# Side-chain chemistry at a minibinder interface with a transcriptional regulator

A helical protein surface that mixes hydrocarbon with charge poses a double problem: a binder must cover the nonpolar side chains closely without stripping water from charged groups that it cannot satisfy. The target here, a transcriptional regulator from Hyphomicrobiales (possibly a single domain of it), presented such a surface to a 94-residue minibinder.

Target sequence: MVAMSDSDLSSEAKCGEVLRDYLASVDKTMLERLVIDAIREHRCLLESDQLLHEEWQRAATSPSVPQEHAEALRAHCLDRQQATAAQQEVLSYMLNLLGYIPNVPTD

Starting binder sequence: NFSKEEQARLLIKFVITVIKYAGKLKKIRELVESGGAISKEEAKKRLEALLAAQNKALDGFKDPAKKTDEEVKQIMKEQGDFLANLIKDLIASQ

Predicted complex (target, then binder):
């Protein structure tokens, strides 16, 4: 009988290997474009997360805002931060594979 | 022609999604171990089914040049829907 490990979330490690193997098969020019796009997306995510955090802070300190609304905003902030952290982890994999940080002009 | 760059972008989005939900699955695993509303056995079965489906989807990305854009999008949708439903069910039964 196969021992039922809690399937250990090893899917995350397998995801990384699949992505790394695929990206190792592309040329450096394409990998650099993908990294540049991921860096731009990361900047947008951080900016958007900051704006949402500020909205939550205003709601949490305003006596006229129902607590349920402030709690929903906090939950949304946390969910967005989880998505940003996941994107950042993938960007780190891609940068490690590329081997350098490309120059990415700001908009 | 479904380009290699387009395949890479879809795979990147899929992996980001899996990583995000891995954090949520860790919290759900902790709740199951602490004795939530559903039985530990049932929760483990649901988590194992989810992880098996994720591994099957990842196997599909091992040969991305053999996949159409629509097949990749469908795989991503199925896994996202499965994760969302599992989490909703676990929360609802606490």
């Amino acid at each position: 009988m196969v021992a039922m490990s809690d399937s250990d979330l090893s899917s995350e490690a397998k995801c990384g290997e699949v992505l790394r193997d695929y990206l190792a098969s592309v040329d450096k020019t394409m990998l650099e474009r993908l990294v540049i796009d991921a860096i731009r997306e990361h900047r947008c995510l951080l900016e958007s997360d900051q704006l949402l955090h500020e909205e939550w802070q205003r709601a949490a300190t305003s006596p006229s805002v129902p607590q349920e609304h402030a709690e929903a905003l906090r939950a949304h902030c946390l969910d967005r931060q989880q998505a940003t952290a996941a994107q950042q982890e993938v960007l780190s994999y891609m940068l490690n594979l590329l081997g350098y940080i490309p120059n990415v002009p700001t908009d | 022609n479904f380009s290699k760059e387009e395949q890479a972008r879809l795979l990147i989005k899929f992996v980001i999604t899996v990583i995000k939900y891995a954090g949520k699955l860790k919290k759900i695993r902790e709740l199951v171990e602490s004795g939530g509303a559903i039985s530990k056995e049932e929760a483990k079965k649901r988590l194992e089914a989810l992880l098996a489906a994720q591994n099957k989807a990842l196997d599909g990305f091992k040969d991305p040049a053999k996949k159409t854009d629509e097949e990749v999008k469908q795989i991503m949708k199925e896994q996202g829907d499965f994760l969302a439903n599992l989490i909703k069910d676990l929360i609802a039964s606490q």

All structures and effects on binding were computed, and none was tested by experiment.

In the starting model, the binder's first helix lay along target Cys15, Val18, Leu19, Tyr22, Leu34, Ala86, Val90 and Met94. Target Arg33 and Asp37 met one end of this stretch, and Asp79 and Gln82 the other. In each round a script introduced mutations into the template, meaning the best design so far, and the variant was compared with it. Mutated positions always belong to the binder.

## The start of the first helix and positions outside the contact surface

Round 1 tested Glu5→Phe. The glutamate rested against target Met30 and formed a salt bridge with target Arg33. The variant was predicted to bind about as well as the template. The phenyl ring lay against target Met30, Arg33 and Leu34, while binder Lys4 lost its backbone hydrogen bond to target Tyr22 and binder Arg9 left target Leu34. The added nonpolar contact may have offset the losses, and the template was kept.

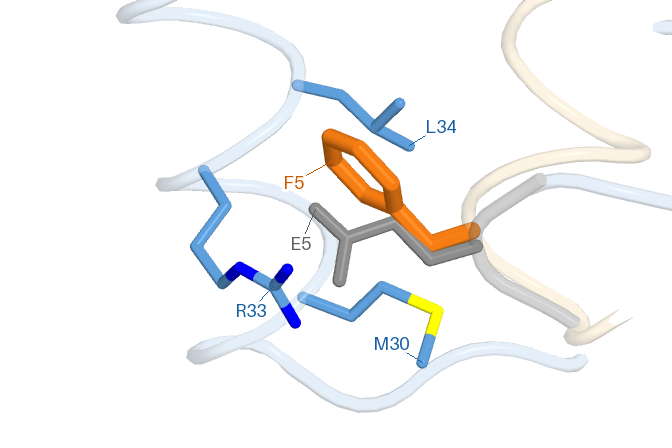
Glu5→Phe beside target Met30, Arg33 and Leu34, with the old side chain in gray, the new one in orange and target residues in blue. In every panel, a dashed line is a polar contact in that particular model; the text counts only contacts that most of the models share.

Round 2 shortened the same side chain with Glu5→Asp. The computed verdict was neutral for binding. Aspartate still touched target Met30 but no longer paired with Arg33, suggesting that this salt bridge contributed little, as is common for ion pairs exposed to water.

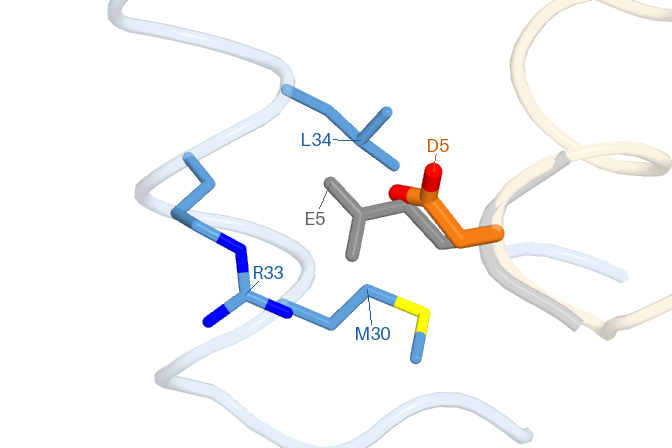
Glu5→Asp with target Met30, Arg33 and Leu34.

Round 3 introduced Glu48→Ser in the second helix, where the glutamate had no persistent contact with the target. In simulations of the complex, the variant bound as favorably as the template. Serine made no lasting contact either, and a hydrogen bond between binder Gln54 and target Ser11 disappeared without evident cost.

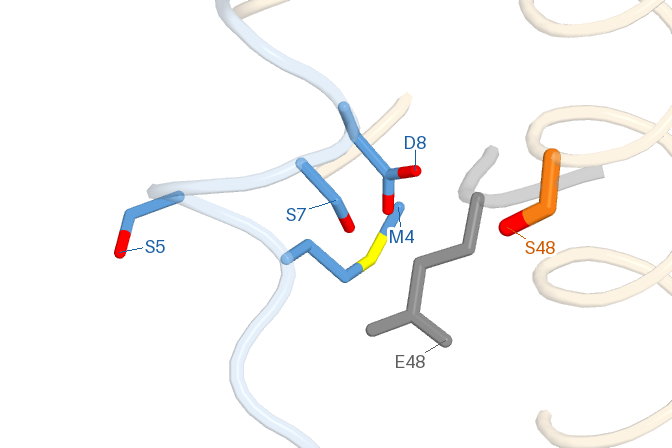
Glu48→Ser near target Met4, Ser5, Ser7 and Asp8.

In round 4, Glu48→Thr replaced the same unengaged glutamate. Following this mutation, the binder was expected to hold the target as tightly as before. Threonine also stayed clear of the target, so neither charge nor branching seemed to matter here.

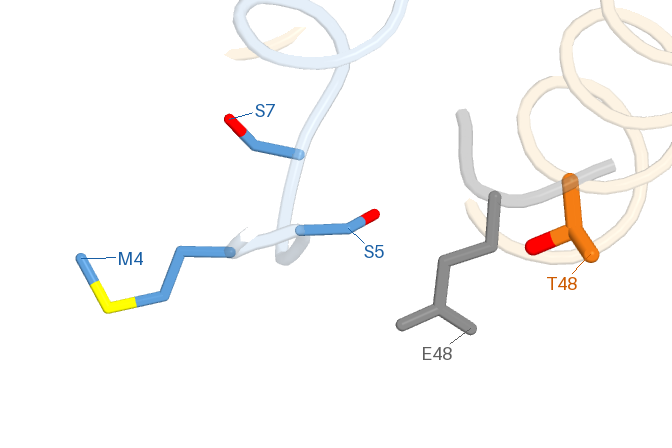
Glu48→Thr near target Met4, Ser5 and Ser7.

Round 5 reversed a charge with Glu33→Lys, at another position lacking a regular partner on the target. Predicted binding stayed level. Lysine found no partner either, probably leaving its charge to the solvent.

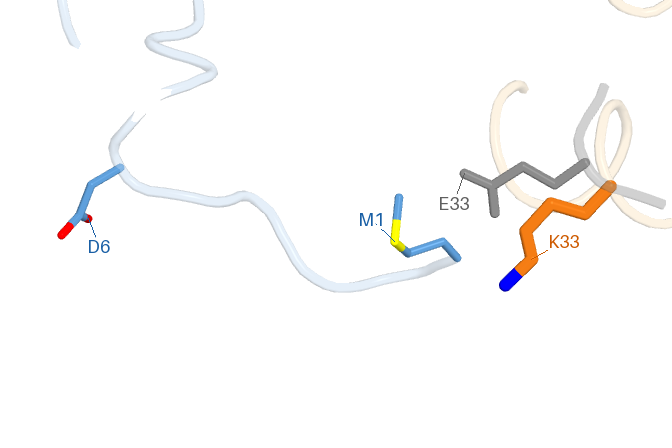
Glu33→Lys near target Met1 and Asp6.

## The polar edge at target Asp79 and Gln82

Round 6 tested Lys24→Ser, replacing a lysine that formed a salt bridge with target Asp79. The variant was predicted to bind as well as the template. Serine only grazed target Gln82, and the contacts of binder Lys4 and Gln54 with target Tyr22 and Ser11 thinned. The ion pair appeared dispensable in this background.

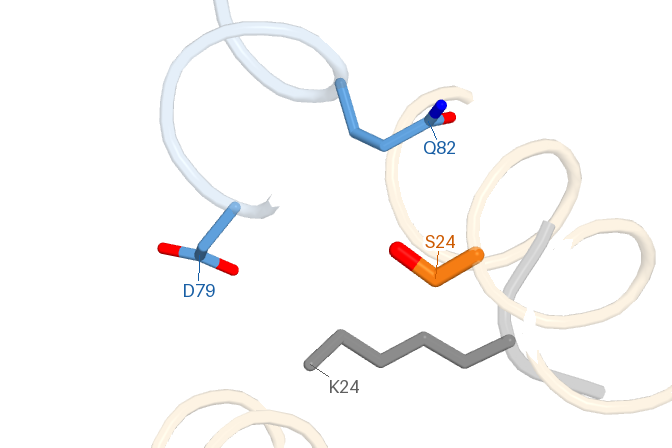
Lys24→Ser with target Asp79 and Gln82.

Round 7 introduced Lys27→Gln, where the lysine had no stable contact with the target. The mutation was computed to stabilize binding. The glutamine hydrogen-bonded to target Gln82, while binder Pro64 moved off target Tyr22. An amide can both donate and accept hydrogen bonds, which probably made it a good partner for the target's own amide. This variant became the template.

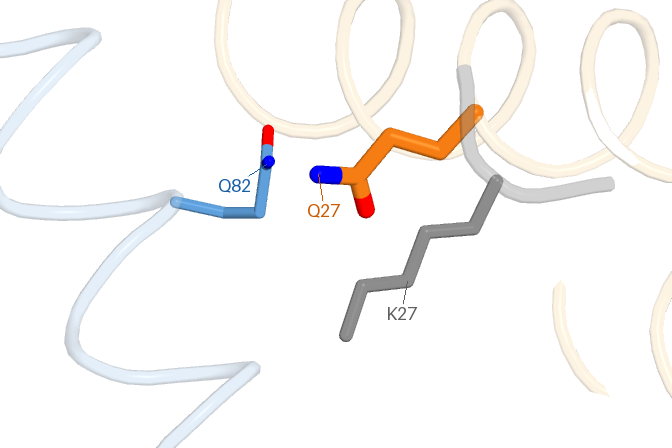
Lys27→Gln with target Gln82, the old binder being superimposed on the new pose.

Round 8 tested Lys24→Asn. In the new template, the lysine paired with target Asp79 and leaned on Gln82. The simulated variant bound as favorably as the template. Asparagine hydrogen-bonded to Asp79 and still touched Gln82, while binder Gln27 gained contact with target Leu78, including a hydrogen bond to its backbone. A small neutral side chain again seemed adequate, but it offered no advantage and Lys24 stayed.

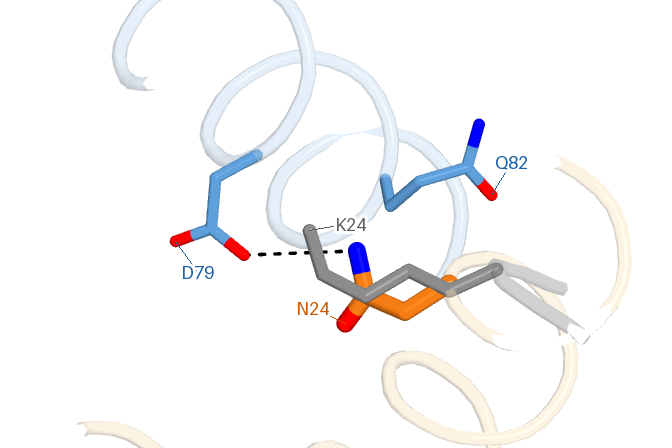
Lys24→Asn with target Asp79 and Gln82.

## The nonpolar center and its borders

Round 9 combined Ile16→Tyr/Gln79→Asn. The isoleucine sat against target Ala86, Gln87 and Val90, whereas the glutamine, in the binder's third helix, only brushed target Ser11. With these mutations, the binder was expected to bind far less tightly. No reliable arrangement of the complex emerged, so new contacts could not be assigned. A tyrosine may have been too large for the space that isoleucine filled, but neither mutation was tested alone, and both were discarded.

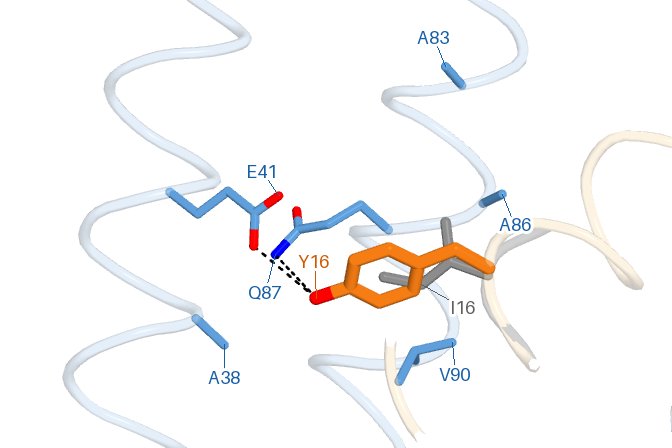
Ile16→Tyr with target residues including Ala83, Ala86, Gln87 and Val90.

Round 10 tested Leu11→Val, at a leucine nestled against target Val18, Leu19 and Tyr22. Predicted binding dropped. Valine made only a glancing contact with Val18, and gains elsewhere, including a salt bridge from binder Asp59 to target Lys14, did not compensate. The short side chain probably lacked the reach for this site, and its β-branching is also less suited to a helix. Leucine was retained.

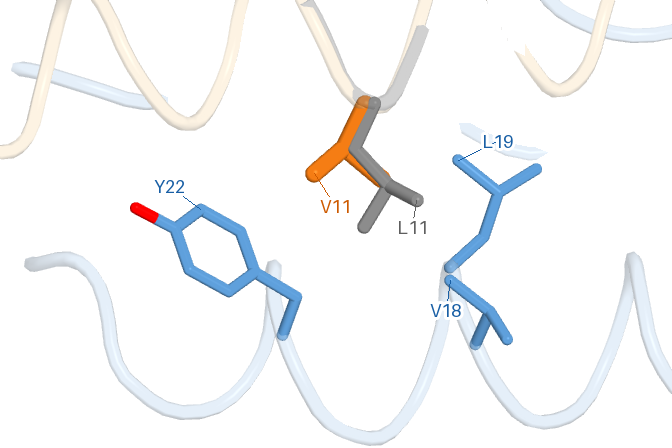
Leu11→Val with target Val18, Leu19 and Tyr22.

Round 11 combined Phe2→Tyr/Lys20→Tyr. The phenylalanine, in the binder's N-terminal loop, had no lasting contact with the target; the lysine formed a salt bridge with target Asp79 and lay against Gln82 and Ala83. The variant was predicted to bind more tightly than the template. Tyr2 remained unengaged, but Tyr20 hydrogen-bonded to Asp79 and covered Asp79, Gln82 and Ala83. A phenol offers both a broad surface and a donor for a carboxylate, which could explain the gain, although the two mutations were not separated. Both entered the template.

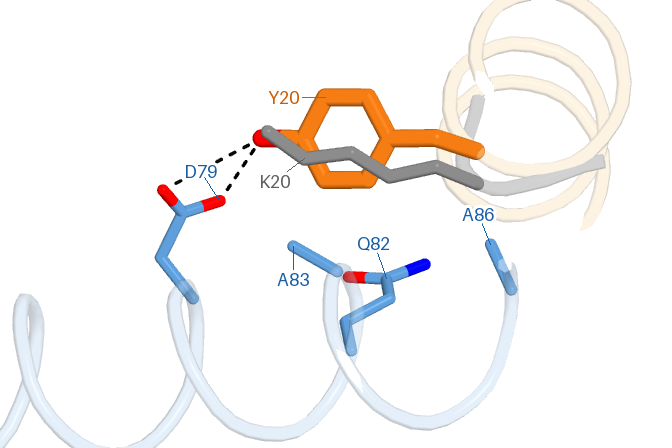
Lys20→Tyr with target Asp79, Gln82, Ala83 and Ala86.

Round 12 tested Gln7→Tyr/Arg29→Tyr. The glutamine touched and hydrogen-bonded to target Tyr22, and the arginine rested on target Met4. The pair was computed to be neutral for binding. Tyr7 stayed against Tyr22 without the hydrogen bond, while Tyr29 contacted target Ala3 and Met4 and bonded to the backbone of Val2. The changes may have cancelled, or each may have mattered little; neither was adopted.

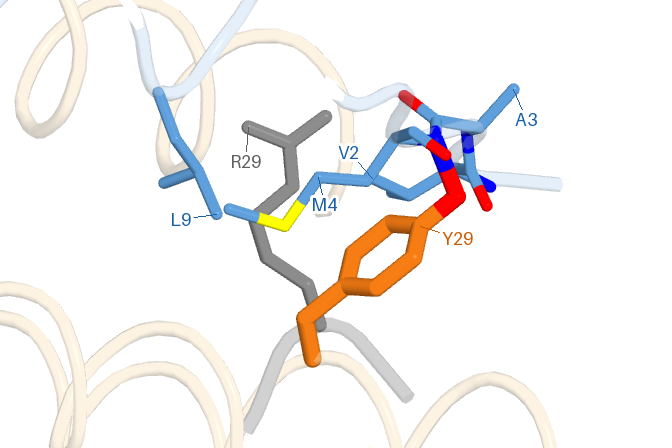
Arg29→Tyr with target Val2, Ala3, Met4 and Leu9.

Round 13 introduced Leu11→Lys in place of the leucine contacting target Val18, Leu19 and Tyr22. In the simulations, this variant bound as favorably as the template. Of those partners, lysine kept only Tyr22. Binder Lys4 exchanged its hydrogen bond to target Ser25 for contact with Met30, and binder Ile12 reached target Leu34. Unlike valine, lysine has a long, flexible stem, which may have preserved enough packing while its charge escaped toward water. Leucine remained in the template.

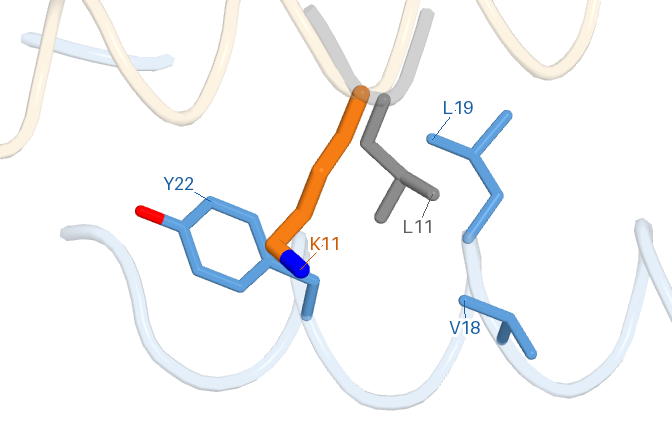
Leu11→Lys with target Val18, Leu19 and Tyr22.

## Positions along the length of the interface

Round 14 tested Glu5→Met, replacing the glutamate that touched target Met30 and paired with Arg33. After this mutation, the binder was expected to bind as tightly as before. Methionine spread across target Met30, Arg33 and Leu34, while binder Arg9 left Leu34 and approached the like charge of Arg33. With acidic, aromatic and thioether side chains all performing similarly, position 5 appeared permissive.

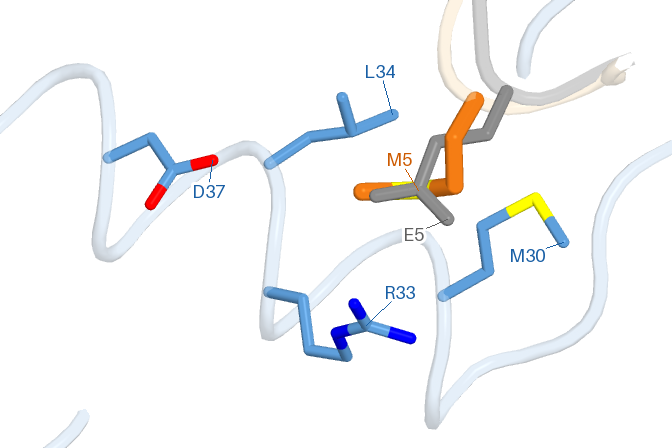
Glu5→Met with target Met30, Arg33, Leu34 and Asp37.

Round 15 combined Lys24→His/Leu86→Met. The lysine now paired with target Asp79 and both touched and hydrogen-bonded to Gln82; the leucine, in the third helix, rested on target Met4. Modeled binding dropped. His24 hydrogen-bonded to Asp79 and touched Gln82 without bonding to it, and Met86 made no persistent contact. Binder Ala22 and Ile75 also lost touch with target Glu12 and Val18, respectively, though binder Ile12 gained target Leu34. This round alone could not apportion the loss, and the template was unchanged.

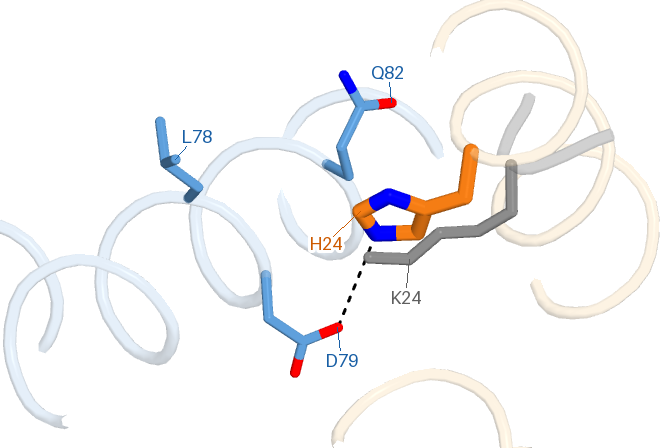
Lys24→His with target Leu78, Asp79 and Gln82.

Round 16 tested Leu11→Phe, again at the leucine facing target Val18, Leu19 and Tyr22. The variant was predicted to bind less tightly than the template. Phenylalanine touched the same residues, but the binder shifted on the target. Despite some new packing elsewhere, binder Lys4 lost its hydrogen bonds to target Tyr22 and Ser25 and its contact with Val26. The rigid ring probably fitted only by displacing the helix, so it was not kept. Across the variants at this position, reach and flexibility seemed to count for more than hydrophobicity.

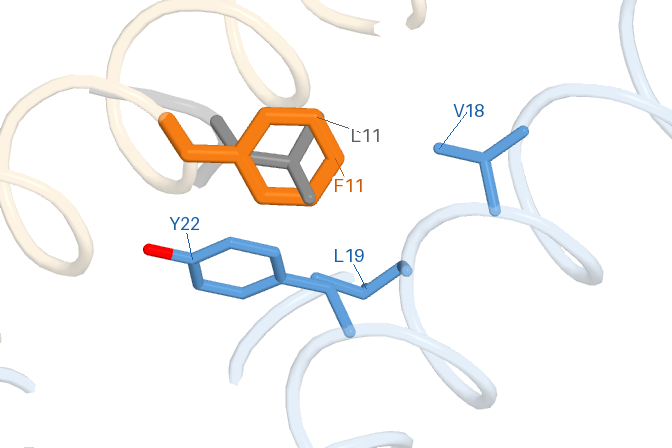
Leu11→Phe with target Val18, Leu19 and Tyr22.

Round 17 introduced Lys24→His alone, replacing the lysine bonded to target Asp79 and Gln82. It was computed to destabilize binding, so histidine could account for a loss like that of round 15 without Leu86→Met. His24 lay against both target residues but hydrogen-bonded only to Asp79. Loss of charge was an incomplete explanation, since serine and asparagine had been tolerated. The imidazole may have fitted poorly, or lysine may have mattered more in this template, which now carried Tyr20. Lys24 was retained.

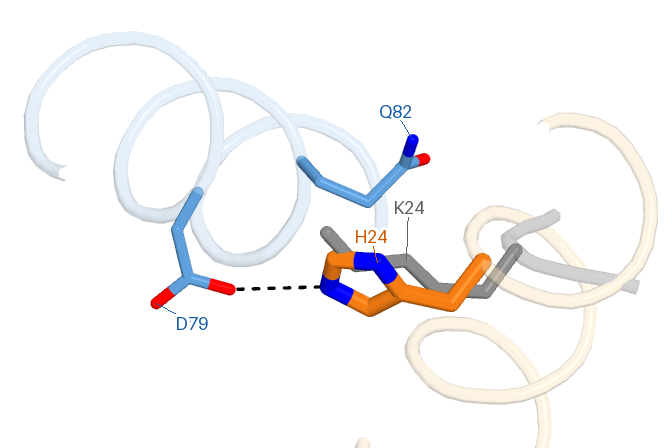
Lys24→His with target Asp79 and Gln82.

Round 18 tested Gln54→Phe in the second helix. The glutamine had hydrogen-bonded to target Ser11 in the starting design but had no steady partner in the current template. In simulations of the complex, the variant bound far more favorably than the template. Phe54 itself made no lasting contact with the target. Elsewhere, binder Lys4, Ile12 and Glu71 gained contact with target Met30, Leu34 and Tyr22, respectively. Binder Lys4 lost its backbone hydrogen bond to target Tyr22, and binder Ala8 and Leu11 drew away from target Tyr22 and Val18. These exchanges did not explain so large a gain. The ring may have altered packing within the binder, and hence how its helices were presented, but this remained conjecture. The variant became the template.

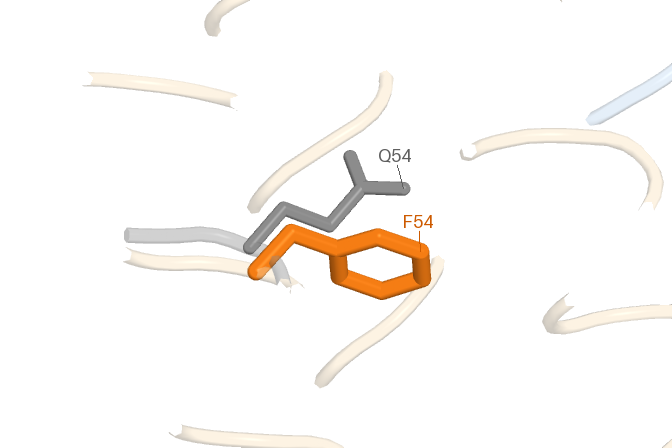
Gln54→Phe, with no target residue close enough to be drawn.

Round 19 combined Arg9→Trp/Tyr20→His. The arginine touched target Leu34 and formed a salt bridge with Asp37; the tyrosine hydrogen-bonded to target Asp79 and covered Asp79, Gln82 and Ala83. Following these mutations, the binder was expected to bind as tightly as the template. Trp9 lay across target Leu34, Asp37 and Ala38, and His20 kept the hydrogen bond to Asp79 while packing only against Gln82 and Ala83. Binder Glu5 reached target Leu34 but also neared the like charge of Asp37. Wider coverage may have balanced the poorer electrostatics, and the pair was not adopted.

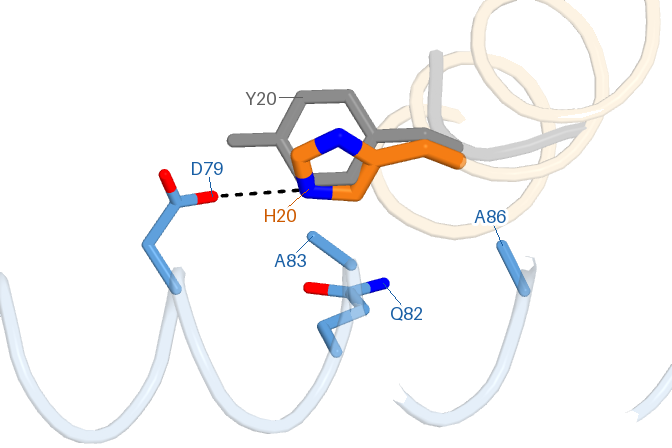
Tyr20→His with target Asp79, Gln82, Ala83 and Ala86.

## The interface as a whole

The best design overall came from round 18 and carried Phe2→Tyr/Lys20→Tyr/Lys27→Gln/Gln54→Phe. It was predicted to bind far better than the starting design, with a confidently modeled interface.

Final binder sequence: NYSKEEQARLLIKFVITVIYYAGKLKQIRELVESGGAISKEEAKKRLEALLAAFNKALDGFKDPAKKTDEEVKQIMKEQGDFLANLIKDLIASQ

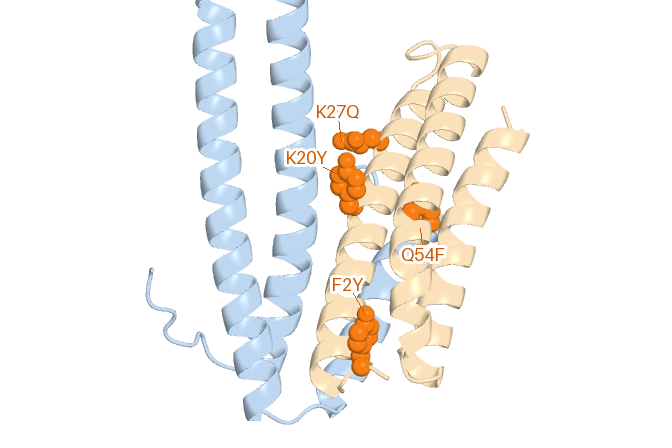
The whole final complex, with the target in pale blue, the binder in pale orange and side chains that differ from the start as orange spheres.

The predictions favored an aliphatic face on the binder's first helix. Leu11, Ile12, Val15, Ile16, Val18 and Ile19 carried the center of the interface, covering target Cys15, Leu19, Tyr22, Leu34, Ala86, Val90 and Met94, although most were never varied. The third helix added contacts from target Ser7 to Tyr22. Position 11 suited leucine or a long, flexible lysine, whereas valine and phenylalanine were disfavored. Ile16→Tyr/Gln79→Asn was the combination most clearly to be avoided.

At target Asp79 and Gln82, the models favored hydrogen-bonding side chains: glutamine at binder position 27, tyrosine at 20 (introduced together with Tyr2), and lysine rather than histidine at 24, where small polar residues had sufficed in earlier templates. Binder positions 5, 33 and 48 tolerated every substitution tried, and no salt bridge proved indispensable. The largest predicted gain came from phenylalanine at binder position 54, which had no steady contact with the target, so the predictions also favored attention to residues outside the contact surface.